# Side-chain replacements in a minibinder against an Oryzeae kinase-domain protein

The target was a serine-threonine/tyrosine-protein kinase catalytic domain-containing protein from Oryzeae.

Target sequence: MKGHLTAKADVFAFGVVTLETVAGRLNTDNSLEESKIYLLEWVWSLYEKKQVLGIVDPRLKAFNPKEAMRVIHVALLCTQGSPHQ

Starting binder sequence: MSEEELEKISRQLFDFLIRIINKNGDEEYKEPLKEIIARYEEAKDKKELKEVEKEFLEFYKKYAKPLIKDLKEKLNQ

In silico complex, binder last:
């Protein structure tokens, strides 16, 4: 639990924001840990079913499906981390 | 994963987010984003880059949130 958590916290924050932006779903309530879990669980379940592009807001402009899939995958990896035991 | 690898990943997500919001935001929101982009391009070290990233997260809460809310309402109706 040292300075290393700062980079991990930044990556986690950007991962959540990325998923929110792509899916058009906000996860901005600091008090709602369940809200963050719900979004991550939903995206992760679709990823396992190979249906993750279904989360993408169809109104996003300048959106490349292949880039979006890569970015969603990276965002999911970024949000998998937990504090050190 | 090393701290350096994590910082690279956050930078990749940051770059993606800037591009998407810049393309999908109203012109009014683009002016504050232009300032953030300019500071990002002028940043000389990791400290300045992290400051710009924090400013982006603040910008996101203020300006991108209404865009996401509007899109969500249209999709769910």
């Amino acid at each position: 639990m040292k300075g290393h958590l700062t980079a991990k916290a930044d990556v986690f924050a950007f991962g959540v924001v990325t998923l929110e932006t792509v899916a058009g779903r906000l996860n901005t309530d600091n008090s709602l840990e369940e809200s963050k879990i719900y979004l991550l669980e939903w995206v992760w379940s679709l990823y396992e079913k190979k249906q993750v592009l279904g989360i993408v807001d169809p109104r996003l402009k300048a959106f490349n499906p292949k880039e979006a899939m890569r970015v969603i995958h990276v965002a999911l990896l970024c949000t998998q981390g937990s504090p050190h035991q | 994963m090393s701290e350096e690898e994590l910082e690279k990943i956050s930078r990749q997500l940051f770059d993606f987010l800037i591009r998407i919001i810049n393309k999908n935001g109203d012109e009014e929101y683009k002016e504050p984003l232009k300032e953030i982009i300019a500071r990002y391009e002028e940043a000389k070290d990791k400290k300045e880059l992290k400051e710009v990233e924090k400013e982006f997260l603040e910008f996101y809460k203020k300006y991108a949130k209404p865009l996401i809310k509007d899109l969500k309402e249209k999709l769910n109706q």

All structures and binding outcomes described here were computed, and none was measured.

## The target's 20–26 segment and 59–63 loop

The first variant carried I68H, in helix 3 of the binder. No partners could be assigned to I68, because the starting design had no reliable placement on the target. The predicted consequence for complex formation was a large gain. The binder now adopted a defined position, with H68 against target E20, G24, R25 and L26. A flat, polar imidazole probably suited this partly charged site better than a branched hydrocarbon did. This variant became the incumbent, the best design so far and the parent of subsequent variants until displaced.

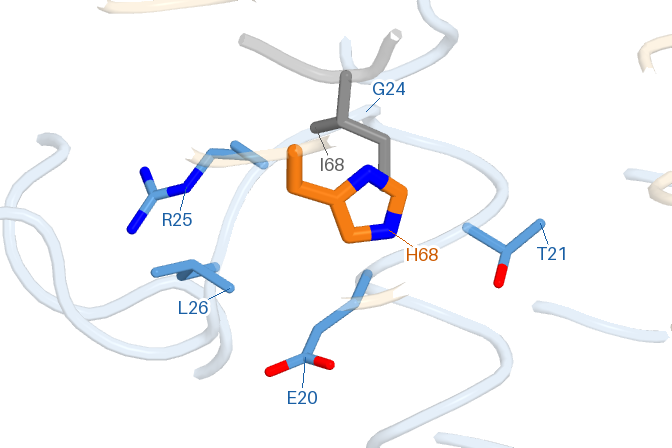
I68H beside target E20, T21, G24, R25 and L26, with the old side chain in gray, the new one in orange and target residues in blue. Only one of the repeated predictions is pictured each time, with dashes for its possible hydrogen bonds; only those that persist from model to model count as bonds in the text.

I9A/N24T/Y60D/K65L spanned helices 1 and 3. In helix 1, binder I9 grazed target V11, V74 and C78, while N24 lay against target L60 and hydrogen-bonded to the backbone of target K61. In helix 3, Y60 covered target V17 and hydrogen-bonded to target E20, and K65 rested on target L26. After these replacements, the binder was predicted to bind far more loosely, and it could no longer be placed reliably. Aspartate may have repelled target E20, although no single replacement could be blamed.

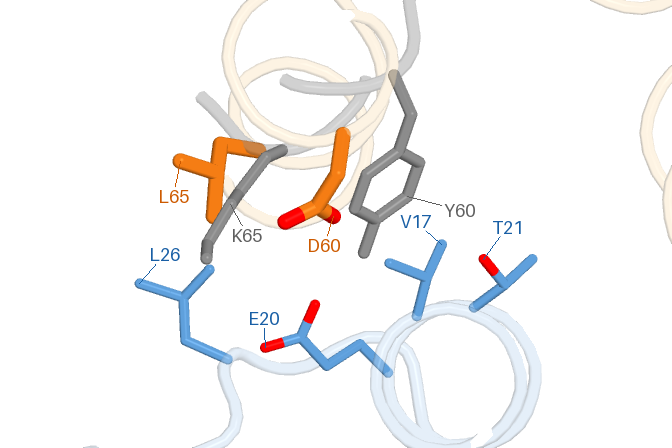
Y60D and K65L with target V17, E20, T21 and L26.

N24Y alone altered the asparagine that met target L60 and the K61 backbone. The predicted outcome was a large loss of affinity, with no dependable binding geometry. The small amide probably fitted close against this loop, where a bulky phenol could not reproduce its hydrogen bond.

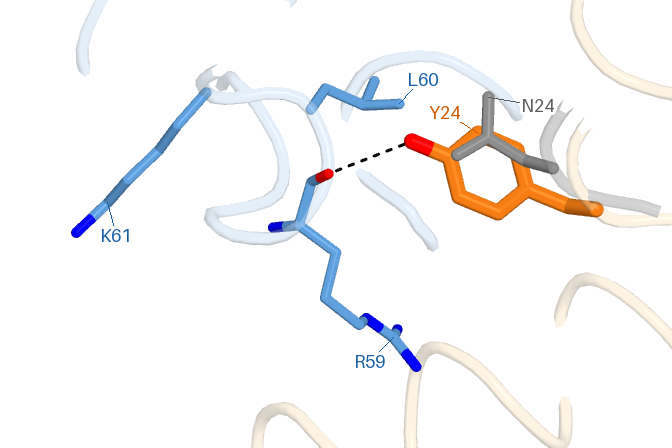
N24Y with target R59, L60 and K61.

## The helical face around target F14 and T21

I21H changed a helix 1 residue that only brushed target T21. Carrying it, the binder was greatly impaired in predicted binding relative to the incumbent, and its position became uncertain. So light a contact did not explain the result, although a rigid, polar ring may have been hard to accommodate there.

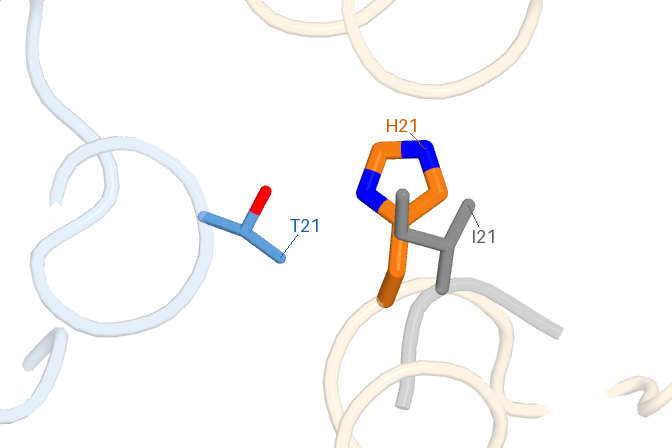
I21H with target T21.

F14V/L57Y changed binder residues in helices 1 and 3 that both pressed against the target's own F14. The computed effect on complex formation was a large loss, and no trustworthy arrangement emerged. Valine may have left a gap beside the target ring, or tyrosine may have crowded it.

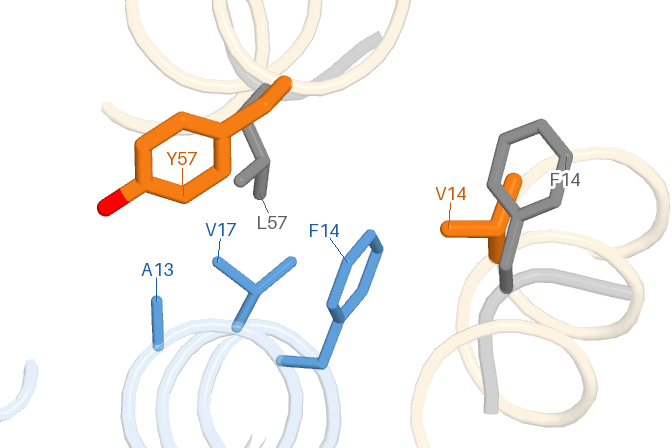
L57Y and F14V with target A13, F14 and V17, the variant superimposed on the earlier design's pose.

L17I/Y60F involved binder L17, which lay among target F14, V17, T18 and T21, and binder Y60, the partner of target V17 and E20. After these replacements, much weaker binding was expected, and the binder lacked a settled position. Each offered a plausible cause: isoleucine moved a branch toward the backbone at a closely fitted site, and phenylalanine lacked the hydroxyl that had bonded to target E20.

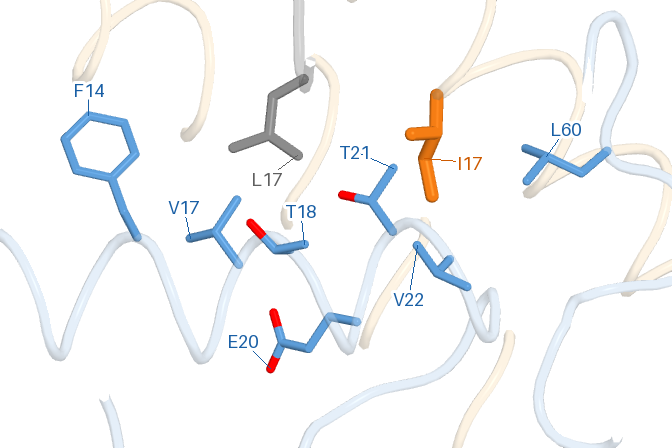
L17I with target F14, V17, T18, E20, T21, V22 and L60, the variant superimposed on the earlier design's pose.

## The target's N-terminal region and the interface margins

I9A/S10N/K50R/K54R altered neighbouring stretches of helices 1 and 3. Binder I9 had skimmed target V11, V74 and C78, S10 had contacted target V11 and F14, and neither lysine had a consistent partner. The predicted outcome was a gain of affinity, and all four replacements passed into the new incumbent.

Binder N10 kept the serine's contacts and added a hydrogen bond to the target A7 backbone. R50 bonded to the backbone of target L5 and lay against target T6, R54 formed a salt bridge with target D10, and A9 still grazed target V74 and C78. Elsewhere, binder E3 and E7 reached target A7 and L13 reached target T18, while H68 lost contact with target E20. The amide and guanidinium groups probably anchored this end of the interface, though their contributions were not separated.

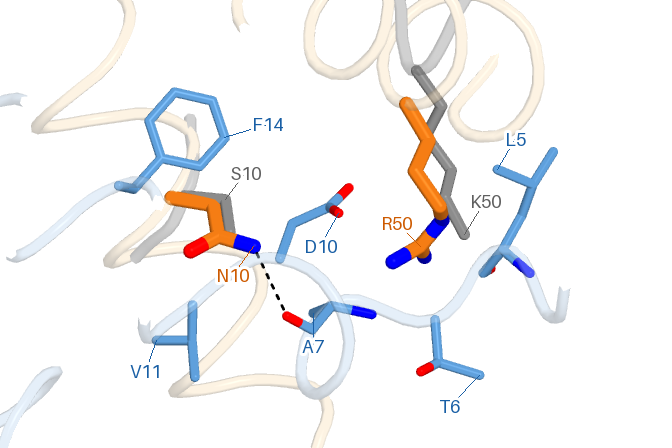
S10N and K50R with target L5, T6, A7, D10, V11 and F14.

E7V/F16Y/K23P/K74E followed. In helix 1, binder E7 had contacted target A7, F16 had sat among target T18, V22, E67 and V71, and K23 had met target A62. K74, in the binder's tail, had no regular partner. With this set, the binder fell far below the incumbent in predicted binding and had no well-defined placement. Proline may have disrupted helix 1, or the tyrosine hydroxyl may have been costly to bury beside the target valines.

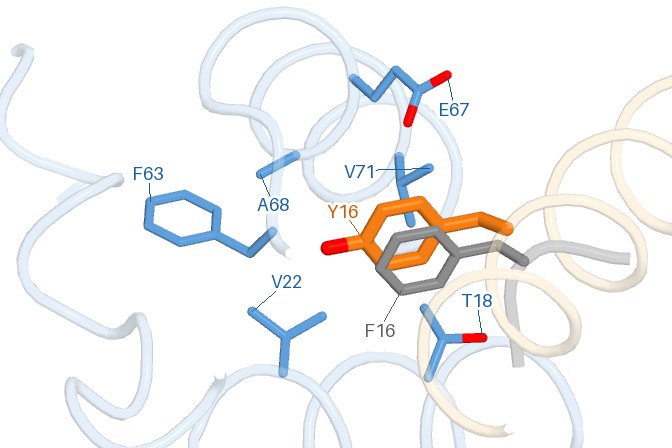
F16Y with target T18, V22, F63, E67, A68 and V71.

L6E/L75G replaced a helix 1 leucine lying on target A7, K8 and V11, and a tail leucine without a stable contact. It made essentially no difference to computed complex formation and was not retained. Binder E6 stayed against target K8 and V11 and formed a salt bridge with that lysine, while G75 brushed target R59. The new charge pair may have been offset at target A7, which lost both its contact with position 6 and its hydrogen bond with binder E3.

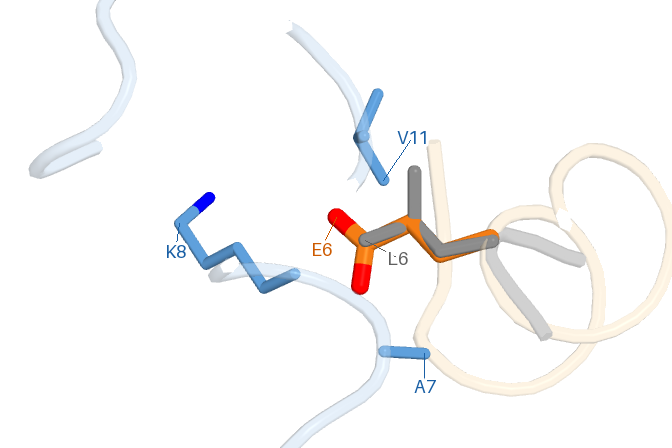
L6E with target A7, K8 and V11.

## The nonpolar centre and its polar neighbours

L13I/F14L/R54E/L57Q involved much of the centre. Binder L13 had nestled among target F14, T18, V71, V74 and A75, and binder F14 had met target F14. R54 had paired with target D10, and L57 had covered target D10, A13 and F14. After these replacements, the binder was predicted to bind far more weakly, with no credible docked arrangement. Glutamate probably repelled target D10, and the other replacements may have loosened the enclosure of target F14.

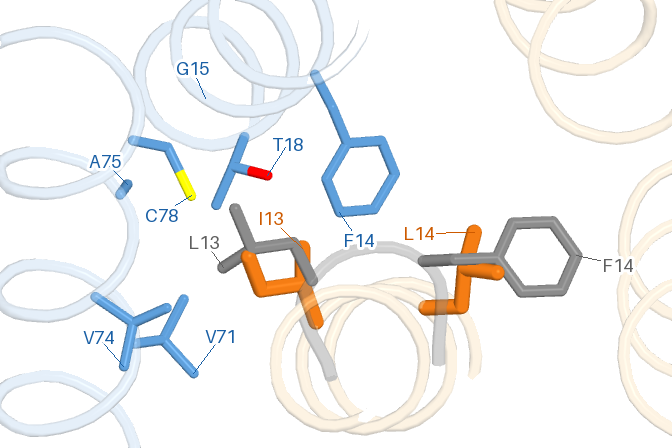
L13I and F14L with target F14, G15, T18, V71, V74, A75 and C78.

L57G removed only the side chain covering target D10, A13 and F14. The predicted outcome was a large drop in affinity, and the binding mode became indeterminate. Glycine presumably left a cavity and also made helix 3 less stable.

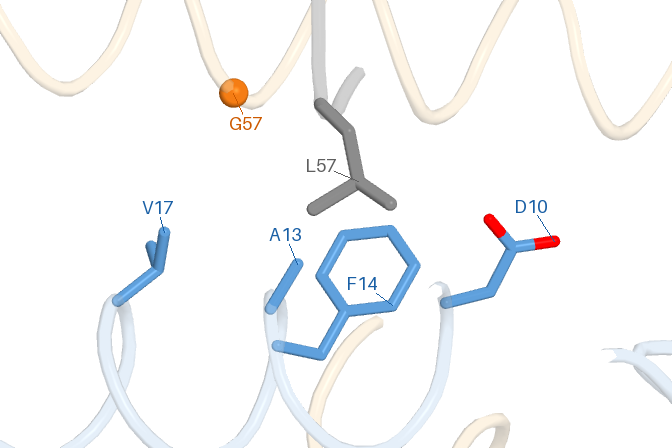
L57G with target D10, A13, F14 and V17.

N10F/Y60R/L75M/N76M altered binder N10, which had bonded to the target A7 backbone beside V11 and F14, and Y60, which had engaged target V17 and E20. Neither tail residue had a persistent contact. Carrying these replacements, the binder was severely impaired in modelled binding and could not be positioned with confidence. Phenylalanine could not supply the amide's hydrogen bond, and arginine, although complementary in charge to target E20, may have covered target V17 poorly.

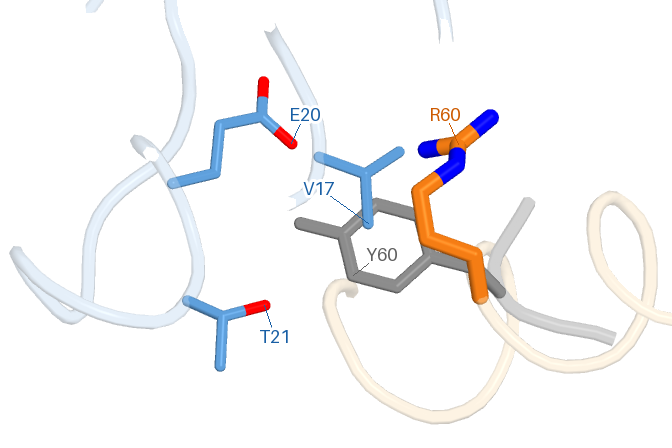
Y60R with target V17, E20 and T21, the variant superimposed on the earlier design's pose.

L13V/N24Y/E51Y/L75F shortened the leucine between target F14, T18, V71, V74 and A75, and again replaced the asparagine at target L60 and K61. Binder E51 had only skimmed target L5, and L75 had no fixed partner. The predicted consequence for complex formation was a large loss, leaving no interpretable contacts. N24Y had already been damaging alone and might have sufficed here, so little could be inferred about the others.

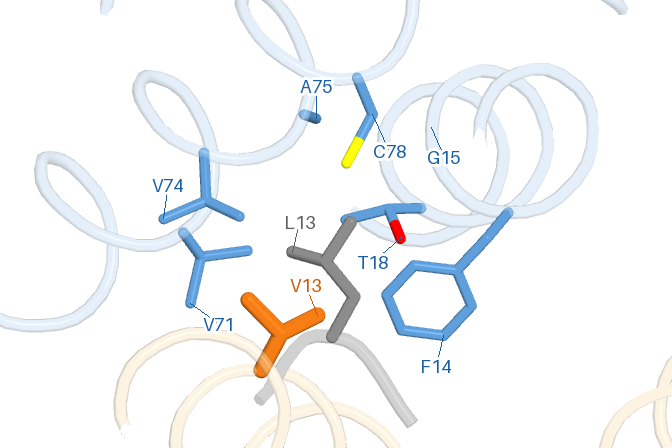
L13V with target F14, G15, T18, V71, V74, A75 and C78.

## The ends of helix 3 and the binder's tail

E7L/R54L/L71E/K74M changed the binder's partners for target A7, D10 and R59, respectively, together with the unengaged K74. After these replacements, much looser binding was predicted, although the complex remained defined. Binder L7 only grazed target A7, and L54 touched target D10 without pairing with its charge. New salt bridges joined binder E71 to target R59 and binder R50 to target D10. However, target A7 lost its hydrogen bonds with binder E3 and N10 and its contact with L6. The new charge pairs apparently did not compensate for the weakened hold around target A7.

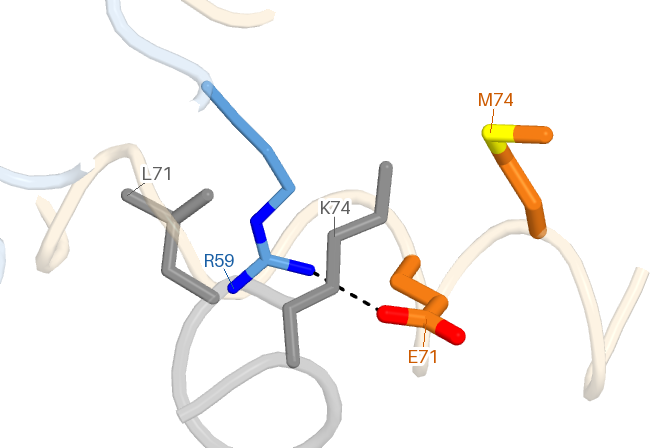
L71E and K74M with target R59, the old binder superimposed on the new pose.

E51P/E53A replaced two helix 3 glutamates, the first lightly touching target L5 and the second lying against target F14. The predicted outcome was a loss of affinity, though a less severe one. A53 still met target F14, but P51 had no lasting contact. Binder E3 and N10 lost their bonds to the target A7 backbone, and N10 also left target F14. Proline may have distorted helix 3 and thereby shifted helix 1, but it was not tested alone.

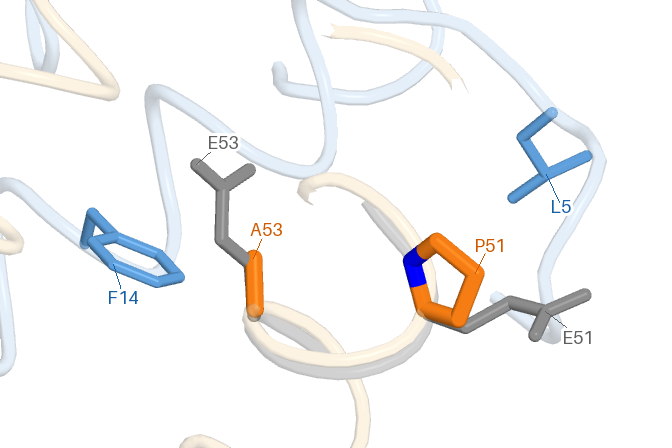
E53A and E51P with target L5 and F14.

K74L changed only the tail lysine, which made no sustained contact with the target. Carrying it, the binder was about equal to the incumbent in predicted binding, and the incumbent was kept. L74 found no partner either, which probably explained the indifference. Contacts of binder F16, K23 and Y60 with target T18, A62 and E20, respectively, loosened without evident cost.

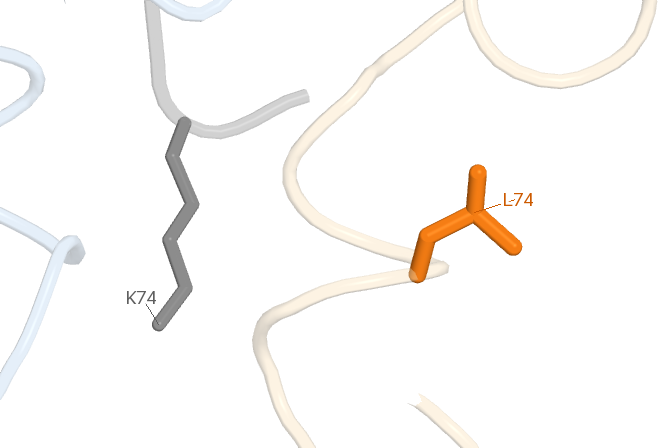
K74L, with the old binder superimposed on the new pose and no target residue near enough to be drawn.

## The contact face of helix 1

E3M/Q12D/L17F/E51Q lay mostly in helix 1. Binder E3 had bonded to the target A7 backbone, and L17 had fitted among target F14, V17, T18 and T21. Q12 had brushed target R70, V71 and V74, as E51 had brushed target L5. The computed effect on complex formation was a large loss, with no reliable placement. Crowding by phenylalanine at position 17 was a plausible cause, but the accompanying replacements left this uncertain.

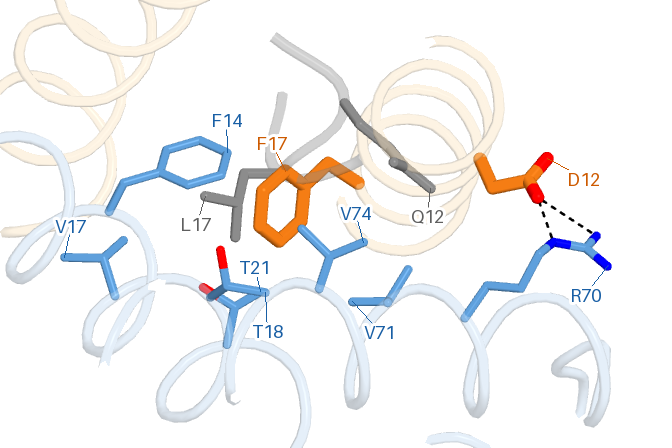
L17F and Q12D with target F14, V17, T18, T21, R70, V71 and V74.

E3Y/L6E/L13V/Y60N revisited binder E3 at target A7, L6 at target A7, K8 and V11, L13 between the target helices bearing F14 and V74, and Y60 at target V17 and E20. After these replacements, the binder was expected to bind far less tightly, and its orientation was unresolved. Because L6E had been tolerated earlier, suspicion fell on the others, particularly the smaller side chains at positions 13 and 60, which probably covered less nonpolar surface.

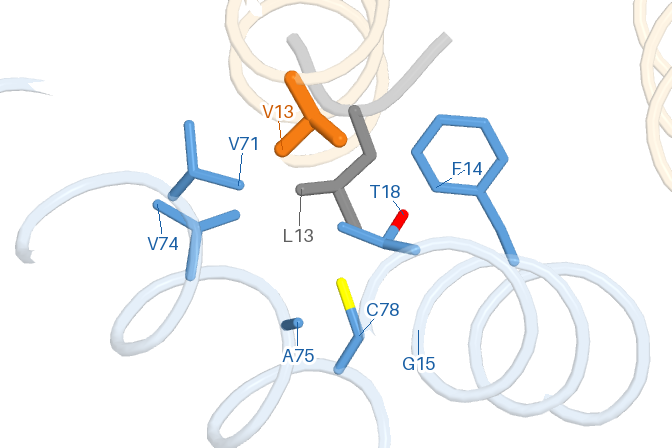
L13V with target F14, G15, T18, V71, V74, A75 and C78.

L6E/I21M replaced the leucine on target A7, K8 and V11 and the isoleucine that just reached target T21. The predicted outcome was a gain of affinity, and this variant became the incumbent. Binder M21 now rested fully against target T21, while E6 kept the leucine's partners without forming a salt bridge. Binder H68 regained target E20, whereas the E3 bond to target A7 and the packing of F16 and N24 against target T18 and K61 lapsed. Flexible, unbranched methionine may have reached a surface that neither isoleucine nor histidine fitted. The neutral result of L6E/L75G pointed toward I21M, although that replacement was never isolated.

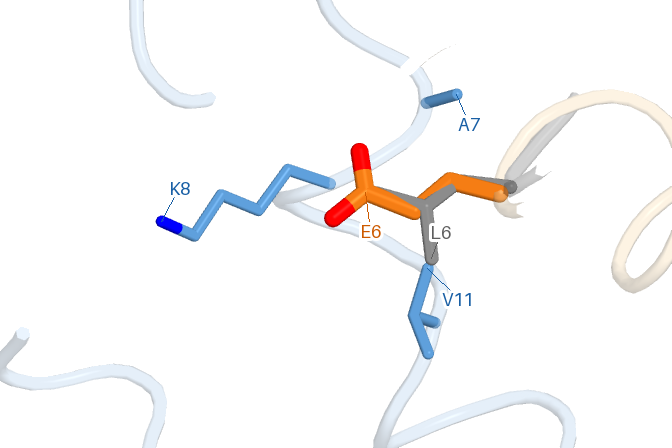
L6E with target A7, K8 and V11.

## The interface as a whole

The best design overall carried L6E/I9A/S10N/I21M/K50R/K54R/I68H. Its interface was modelled with confidence, and its predicted binding far exceeded that of the starting design.

Final binder sequence: MSEEEEEKANRQLFDFLIRIMNKNGDEEYKEPLKEIIARYEEAKDKKELREVEREFLEFYKKYAKPLHKDLKEKLNQ

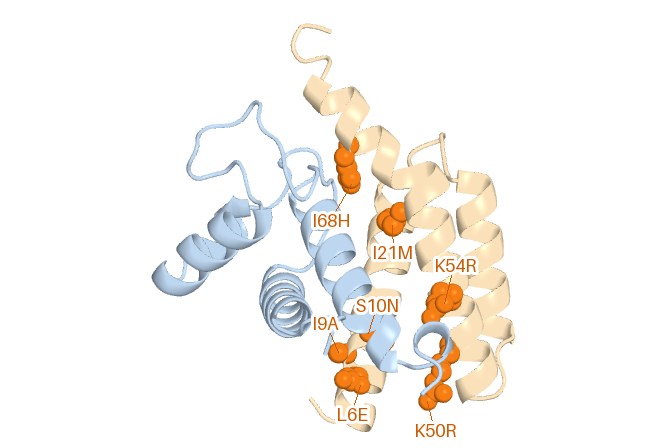
The whole final complex, with the target in pale blue, the binder in pale orange and side chains that differ from the start as orange spheres.

The predictions favored a closely fitted nonpolar centre. Binder L13, F14, L17, F56 and L57 surrounded target F14, binder F16 lay against target V22 and V71, and a flexible M21 reached target T21. Leucine was preferred in every comparison at positions 13, 17 and 57, although only position 57 was tested alone.

Around this centre, the predictions favored particular polar groups. The clearest was histidine at binder position 68, against target E20 and the G24–L26 loop. The best design also used tyrosine at 60 to span target V17 and E20, asparagines at 10 and 24 to bond to the target backbone at A7 and K61, and arginines at 19 and 54 to pair with target E67 and D10.

The predictions argued most directly against histidine at binder position 21, tyrosine at 24 and glycine at 57. On the weaker evidence of combined replacements, they also disfavored reshaping the central leucines and phenylalanines, replacing Y60 or R54, and placing proline in the contacting helices. No variant with an altered tail improved predicted binding, and added peripheral salt bridges brought no net gain when the hold on target A7 weakened with them.